Mutating a minibinder against a CENP-V/GFA domain-containing protein

The target is a CENP-V/GFA domain-containing protein from Alphaproteobacteria.

Target sequence: MAARWTGGCLCGSCRYEFAGDPPHSGYCHCDMCKKATGGPFAVLVQARMDDLAWTAGTPKSYRSSPIATRGFCGKCGTPLYLQYDGDELIRVTVGSLDRPEKINPAGHYGVESRLKWADCGRGLPEEETQERF

Starting binder sequence: GSSYGPRFASKENAIEYMLQTERNFEEYVREVRRKMANGEADDGSSREAYEELFRATREMMQARFAKMVEKNGVTDEEIERERRRRERQ

The predicted pose of the binder on its target:
């Protein structure tokens, strides 16, 4: 049976699933991805648009450039996807996946905008999350 | 060209997404036109280049909507009815 990947926003009002082999993923260091997700880079996970279903809710979206749309949860703001016009793929944010530890990023995109400190921090103090539910 | 479209949990959700996408695109077009008319910063593209891009993008968007209609069991009449309802608000 084909693997199922599921995900959604923080508040749960937007949910998705897609089927397939382990999806291709990669780092994106471009300025738009950093602004859209609020991180020092994004990790984006490719799904075929035809294999994707929104199983709860409907994301809100906006055009982020002449050729791209980005989606997010209209209730909690979680960034959910990036989509280029005419592309068979949709790119979901790694943070919106239910099992993000299962991906294996294959490379880097937008390296001309990479923050040099984004690969640092080895040897710095480490702590677990203090906020628990 | 190929077109691609996701499934939604209901036809109402699919219609909502399609109409939102259409509205967001037209808002983006209006804003670009406003910036160019006011001489505000742009990426160096000409007005003619932008207008051709808008035309091509609108075509791709309509092709994607046709795929969503097929996959989600929505009729053109249902979409147009909801579009008119929103225009009255």
């Amino acid at each position: 049976m084909a693997a199922r990947w599921t995900g959604g926003c923080l508040c749960g009002s937007c949910r998705y699933e897609f089927a397939g082999d382990p999806p291709h993923s990669g780092y994106c260091h471009c300025d738009m991805c950093k602004k859209a997700t609020g991180g020092p880079f994004a990790v984006l996970v490719q799904a075929r648009m035809d294999d994707l279903a929104w199983t709860a809710g409907t994301p809100k979206s906006y055009r982020s450039s002449p050729i791209a749309t980005r989606g997010f949860c209209g209730k909690c703001g979680t960034p959910l996807y990036l989509q280029y016009d005419g592309d068979e793929l949709i790119r979901v944010t790694v943070g919106s996946l239910d099992r993000p530890e299962k991906i294996n990023p294959a490379g880097h995109y937008g390296v001309e905008s990479r923050l040099k400190w984004a690969d640092c921090g080895r040897g710095l103090p480490e702590e677990e999350t203090q906020e628990r539910f | 060209g190929s077109s691609y479209g996701p499934r939604f949990a209901s036809k109402e959700n699919a219609i909502e997404y399609m109409l939102q996408t259409e509205r967001n695109f037209e808002e983006y077009v209006r804003e670009v036109r406003r910036k160019m008319a006011n001489g505000e910063a742009d990426d160096g593209s000409s007005r003619e280049a932008y207008e051709e891009l808008f035309r091509a993008t609108r075509e791709m968007m309509q092709a994607r909507f046709a795929k969503m209609v097929e996959k989600n069991g929505v009729t053109d009449e249902e979409i147009e009815r909801e579009r008119r309802r929103r225009e009255r608000q």

Every structure here is a prediction, and effects on binding are computed from those models, not measured.

Trial 1 makes Asn13→Tyr + Glu16→Gln in the starting binder, the initial template, and the result is a predicted loss. In the binder's first helix, Tyr13 gives up a backbone hydrogen bond with target Thr58 to lie against Gly57 and Thr58. Gln16 still touches that threonine, but binder Tyr17 no longer does. Either mutation could be responsible.

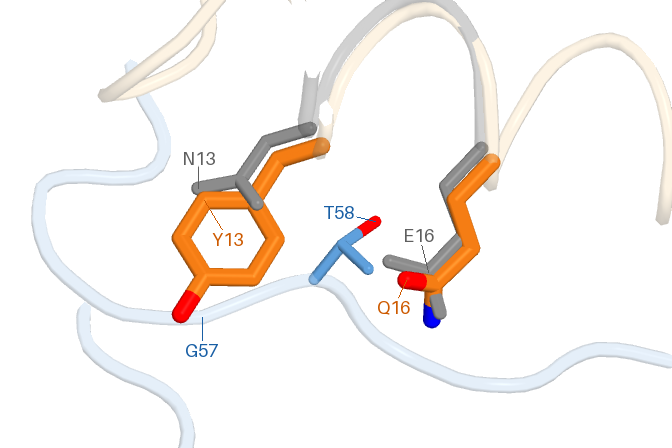
Asn13→Tyr + Glu16→Gln beside target Gly57 and Thr58, with old side chains gray, new ones orange and target residues blue. In every panel, a dashed line is a polar contact in that particular model; a bond that most other predictions lack is treated as absent in the text.

Trial 2, Asn13→Tyr + Tyr50→Phe, is predicted to be harmless, but without a gain the template stays. Tyr13 sits as before, while in the second helix Phe50 settles against target Pro66 and binder Leu53 reaches target Ile67. Gln16 may therefore have caused the previous loss, unless this nonpolar packing offsets a cost of Tyr13.

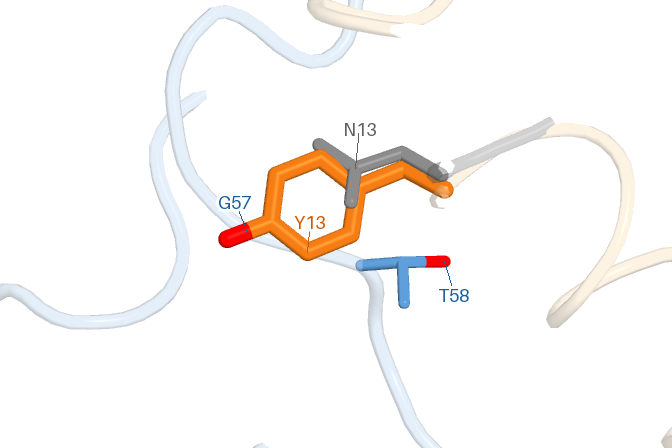
Asn13→Tyr beside target Gly57 and Thr58.

With Gln20→Leu + Lys71→Leu in trial 3, predicted affinity is lower. Gln20 hydrogen-bonds to the backbone of target Pro59 and Ser61, and Lys71 holds target Asp50 by a salt bridge and a hydrogen bond to its backbone. Leucine's hydrocarbon side chain can make none of these bonds, which probably explains the loss.

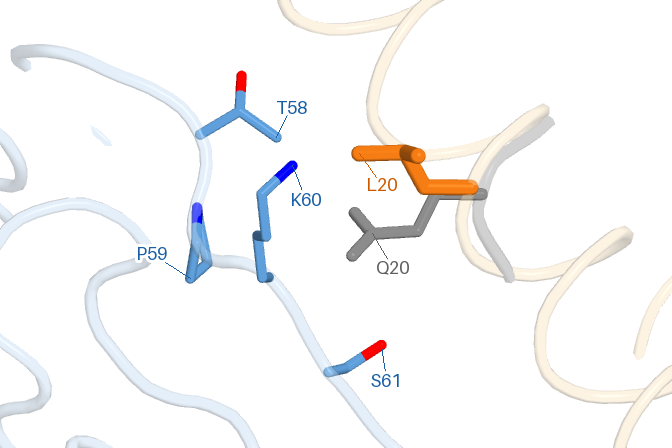
Gln20→Leu beside target Thr58, Pro59, Lys60 and Ser61.

Trial 4 tries Asn13→Gln + Tyr28→Glu, and the modelled interaction gets weaker. Gln13 keeps the bond with target Thr58. The Tyr28 ring spans target Arg63, Ser65 and Pro66, whereas glutamate reaches only the arginine, and binder Tyr17 also loses target Pro59 and Tyr81. A complementary charge seems a poor substitute for a broad ring here.

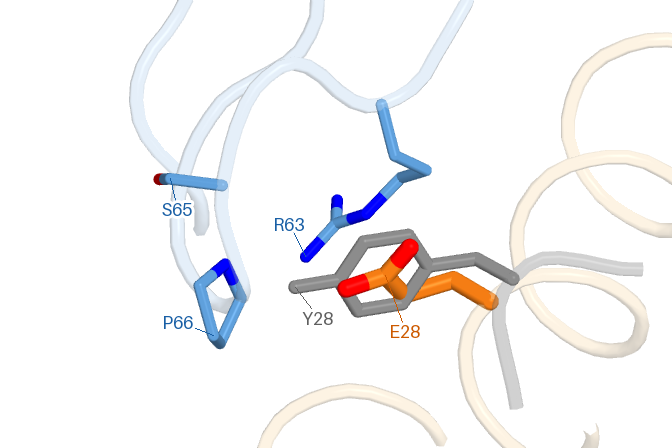
Tyr28→Glu beside target Arg63, Ser65 and Pro66.

In trial 5, Gly5→Ala + Met36→Arg gives a predicted gain and becomes the template. Ala5, in the binder's N-terminal loop, keeps glycine's backbone hydrogen bond to target Asp50, and neither residue at position 36 has a lasting target contact. The contacts do not explain the gain, though alanine may stiffen the loop.

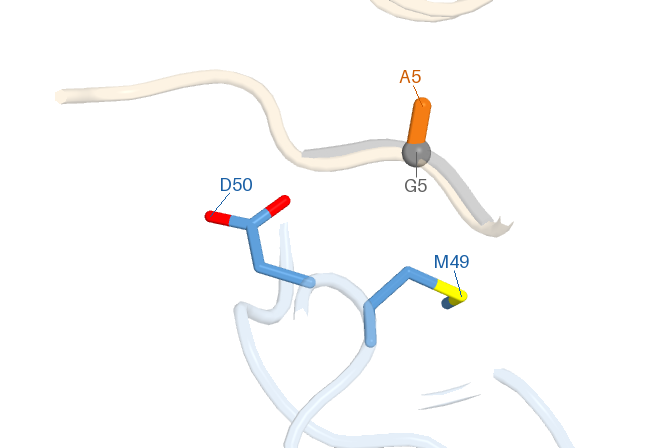
Gly5→Ala beside target Met49 and Asp50.

Trial 6, Arg7→Ile + Tyr17→Ile, brings a large predicted loss. In the template, Arg7 pairs backbone to backbone with target Leu52 and Trp54, while Tyr17 rests on target Thr58, Pro59 and Tyr81 and hydrogen-bonds to the last. The mutant cannot be placed reliably on the target, so which of these interactions fails is unknown.

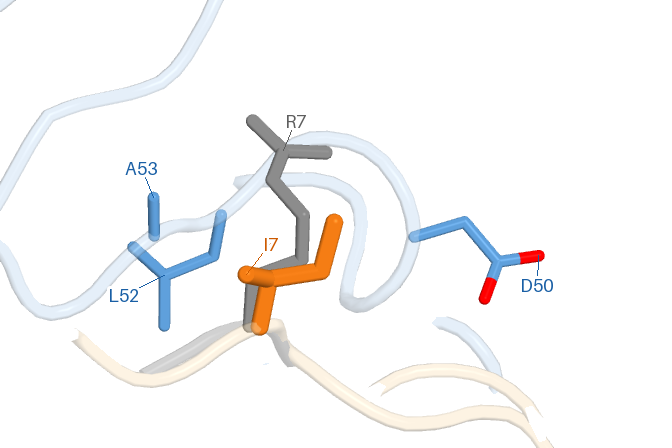
Arg7→Ile with target Asp50, Leu52 and Ala53.

Tyr28→Phe, in trial 7, leaves predicted affinity about the same and is not kept. Phenylalanine covers target Arg63, Ser65 and Pro66 just as tyrosine does, suggesting that the ring does the work and the hydroxyl is dispensable.

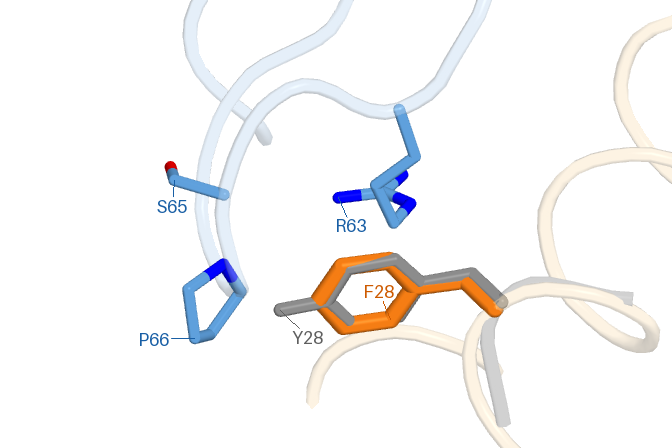
Tyr28→Phe beside target Arg63, Ser65 and Pro66.

Trial 8 introduces Ser2→Leu + Ala5→Ile, and this design is predicted to bind more weakly. Position 2 only brushes target Gly86 either way. Ile5 loses the backbone hydrogen bond to target Asp50, and binder Tyr4 loses its contact there too. A bulky, branched side chain may fit this loop poorly.

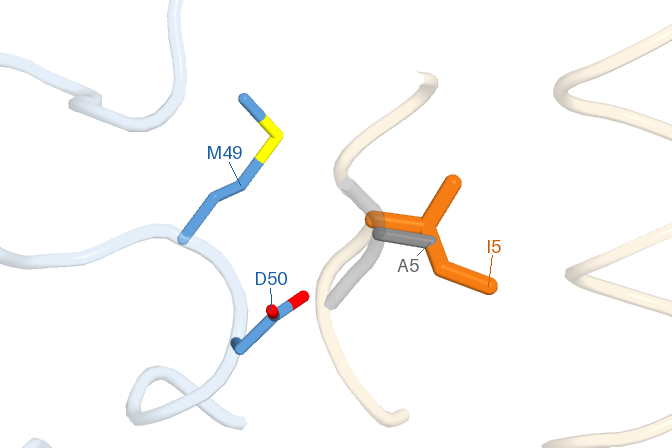
Ala5→Ile beside target Met49 and Asp50.

Trial 9, Ala9→Leu, is predicted to be harmless, and the template is unchanged. This loop residue bonds to target Trp54 backbone to backbone, which leucine does equally well. A hydrogen bond gained between binder Asn13 and target Thr58 brings no evident benefit.

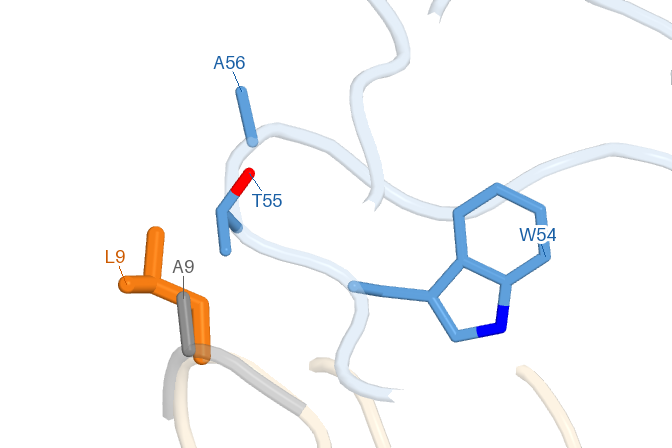
Ala9→Leu beside target Trp54, Thr55 and Ala56.

After Met60→His in trial 10, the modelled interaction is about as strong as before, so methionine stays. From the second helix, histidine keeps the contact with target Asp85 and adds neighbouring Gly86. That target loop appears to accept either side chain.

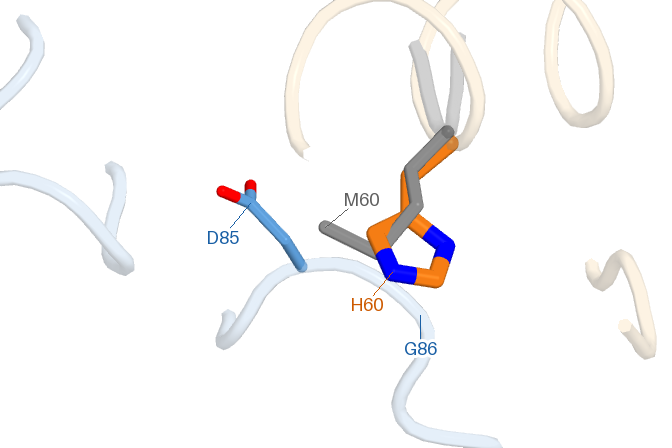
Met60→His beside target Asp85 and Gly86.

Trial 11 makes Arg64→Phe, which is predicted to be helpful and joins the template. Arg64, in the second helix, only grazes target Met49 and the stretch from Gln83 to Asp87, and Phe64 has no persistent target contact. Binder Gln20 gains packing against target Ser61, so the benefit may be indirect, but the local contacts do not account for it.

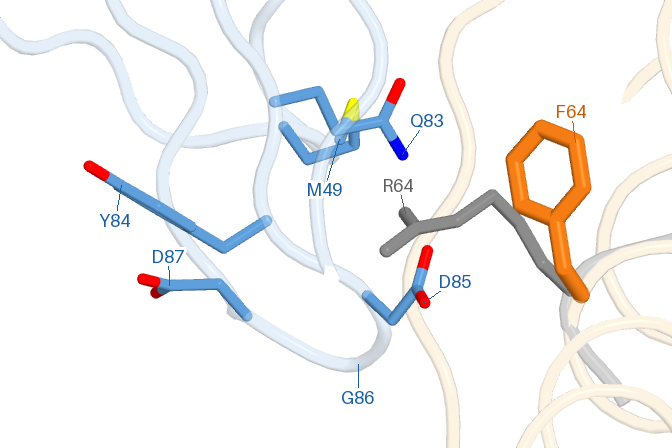
Arg64→Phe with target Met49 and Gln83 through Asp87.

With Met61→Arg + Asp76→Glu in trial 12, predicted affinity is higher, and both are carried forward. Neither original residue holds the target, nor does Glu76 in the third helix. Arg61 even lies near target Arg63, a like charge. Elsewhere, binder Gln20 adds a hydrogen bond to target Ser61 and binder Leu53 meets target Ile67, so a subtle repositioning may be responsible.

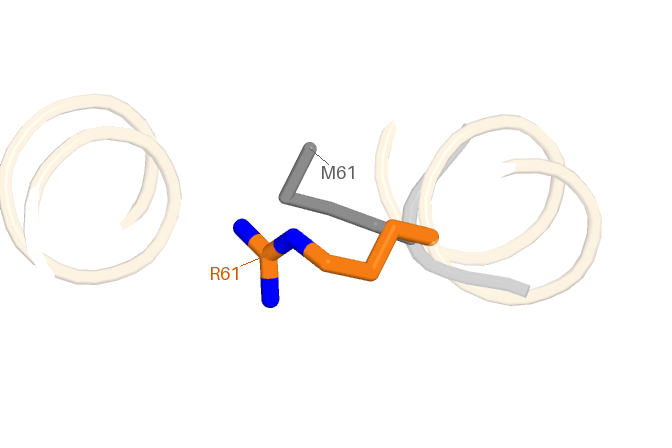
Met61→Arg, with no target residue near enough to be drawn.

Trial 13, Arg7→Met + Lys71→Arg, is predicted to bind far more weakly. Met7 touches target Met49 and keeps the backbone pairing with Trp54, but loses that with Leu52. Arg71 bonds to the backbone of target Met49 and Leu52, giving up the Asp50 salt bridge, and binder Tyr4 loses target Met49, Asp87 and Glu88. Conserving a charge need not conserve its partner.

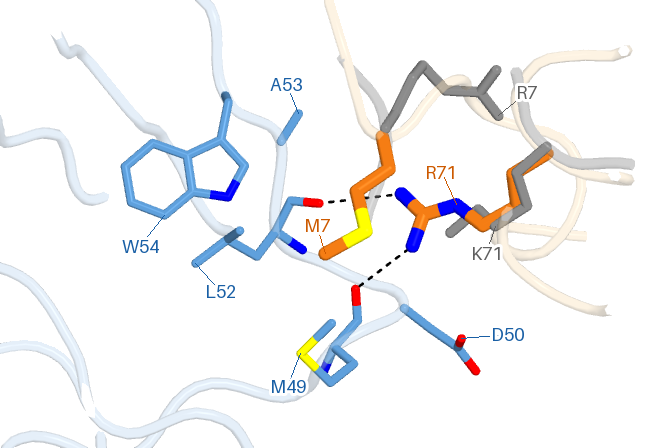
Arg7→Met + Lys71→Arg beside target Met49, Asp50, Leu52, Ala53 and Trp54.

In trial 14, Arg7→Tyr + Tyr28→Gln produces a large predicted loss. Tyr7 preserves arginine's backbone pairing and its contact with target Ala53. Gln28 hydrogen-bonds to target Arg63 but leaves Ser65 and Pro66, and binder Tyr17, Gln20 and Leu53 each lose a contact. As in trial 4, the missing ring is a plausible cause, although Tyr7 may contribute.

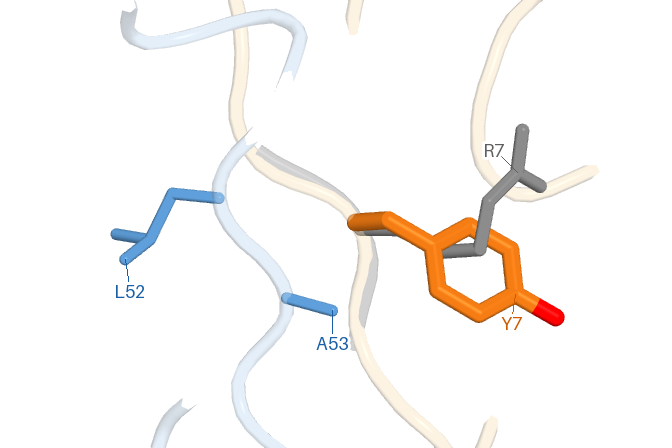
Arg7→Tyr beside target Leu52 and Ala53.

Trial 15 tests Ala5→Ile + Tyr17→Phe, and the modelled interaction gets much weaker. Lacking a hydroxyl, Phe17 cannot hydrogen-bond to target Tyr81, and it also leaves Pro59, retaining only Thr58. Ile5 keeps its backbone bond this time, but binder Pro6 lifts off target Leu52 and Trp54. The hydroxyl may anchor the ring, though Ile5 also featured in an earlier loss.

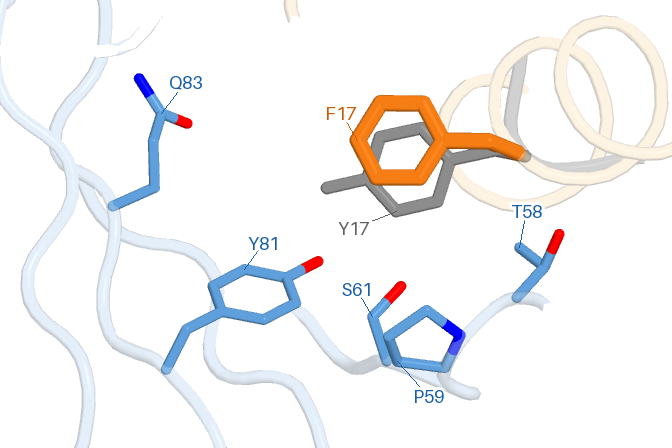
Tyr17→Phe among target Thr58, Pro59, Ser61, Tyr81 and Gln83.

Pro6→Leu + Gln20→Asn, in trial 16, is predicted to be harmful. Leu6 trades target Trp54 for Ile90, and binder Arg7 loses its pairing with target Leu52, perhaps because proline no longer shapes the loop. Asn20, one carbon shorter than glutamine, keeps none of the contacts with target Pro59, Lys60 and Ser61.

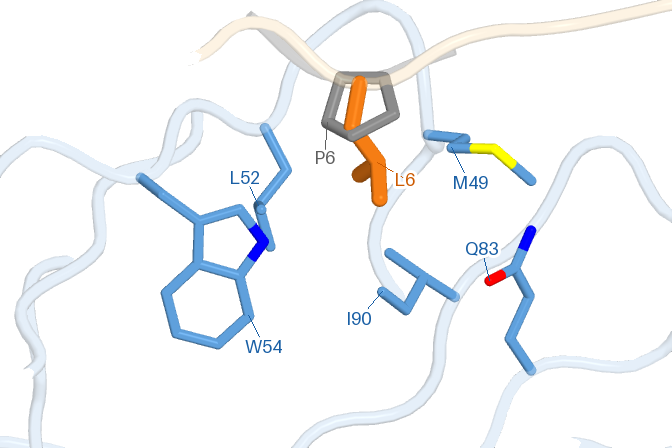
Pro6→Leu among target Met49, Leu52, Trp54, Gln83 and Ile90.

Trial 17 combines Asn13→Asp + Gln20→Asn, and predicted affinity is lower. Asp13 loses the hydrogen bond to target Thr58, and Asn20 again fails to engage, suggesting that the amide needs glutamine's reach. New contacts from the second helix to target Pro66 and Ile67 apparently do not compensate.

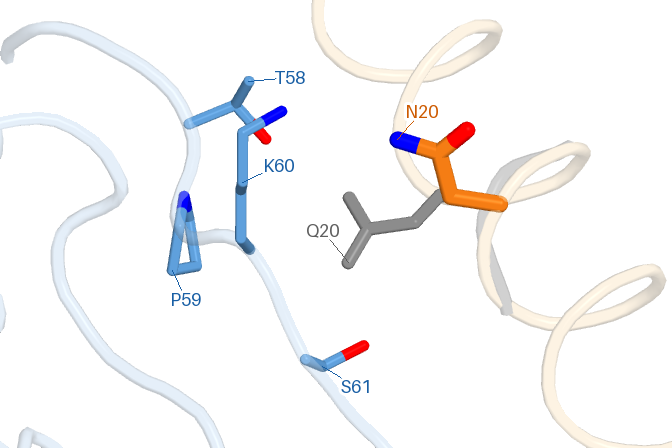
Gln20→Asn beside target Thr58, Pro59, Lys60 and Ser61.

Trial 18, Phe8→Trp + Ala9→Leu, is predicted to be very harmful. Trp8 stays on target Trp54 and adds hydrogen bonds to Thr58 and the Gly57 backbone, while Leu9 gains target Thr55. However, binder Tyr17 loses target Pro59, and binder Leu53 loses target Ile67. Since Leu9 alone was tolerated on an earlier template, the larger ring is the likelier cause, despite its extra bonds.

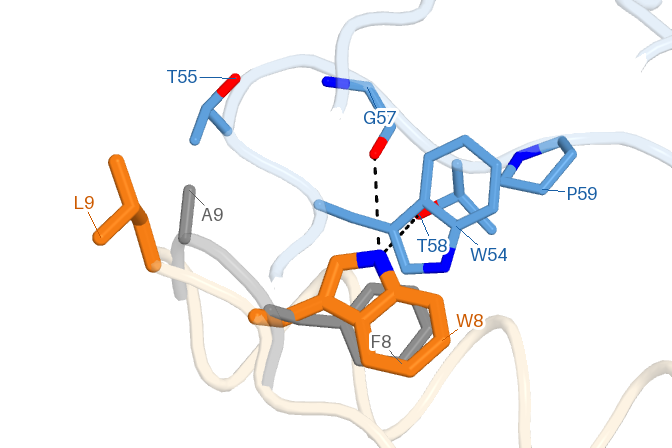
Phe8→Trp + Ala9→Leu beside target Trp54, Thr55, Gly57, Thr58 and Pro59.

The best design is the template from trial 12, carrying Gly5→Ala + Met36→Arg + Met61→Arg + Arg64→Phe + Asp76→Glu. It is predicted to bind far more tightly than the starting binder, with a confidently modelled interface.

Final sequence: GSSYAPRFASKENAIEYMLQTERNFEEYVREVRRKRANGEADDGSSREAYEELFRATREMRQAFFAKMVEKNGVTEEEIERERRRRERQ

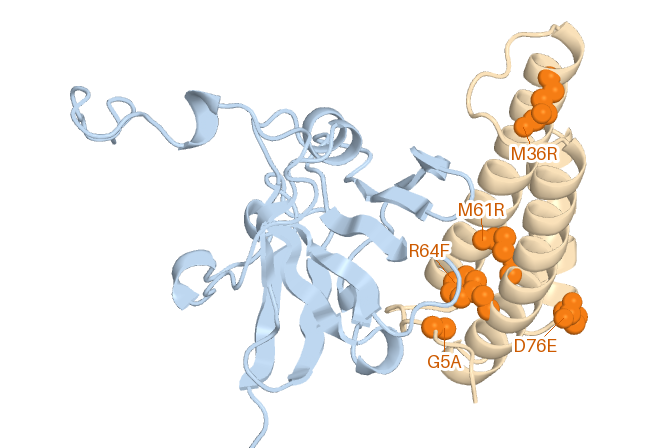
The final complex, with the target pale blue, the binder pale orange and side chains that differ from the start as orange spheres.

The predictions favor a binder whose loop pairs with target Leu52 and Trp54 through the backbone of positions 7 and 9, supported by Tyr4, a small Ala5, Pro6 and Phe8. Arg7 is best retained, as every replacement came with a large predicted loss, though always alongside another mutation. In the helices, they favor Asn13 at target Thr58, Tyr17 with its hydroxyl on target Tyr81, and the amides of Gln20 and Asn24 at target Ser61. They also favor an aromatic ring at position 28 across target Arg63, Ser65 and Pro66, a nonpolar Leu53 on target Pro66 and Ile67, and Lys71 paired with target Asp50.

The predictions argue against extra bulk at binder positions 5 and 8, a shorter or nonpolar side chain at 20, and removing the ring at 28, although these lessons come from paired mutations. The predicted gains all come from positions whose side chains have little direct contact with the target, with the main interface left in place.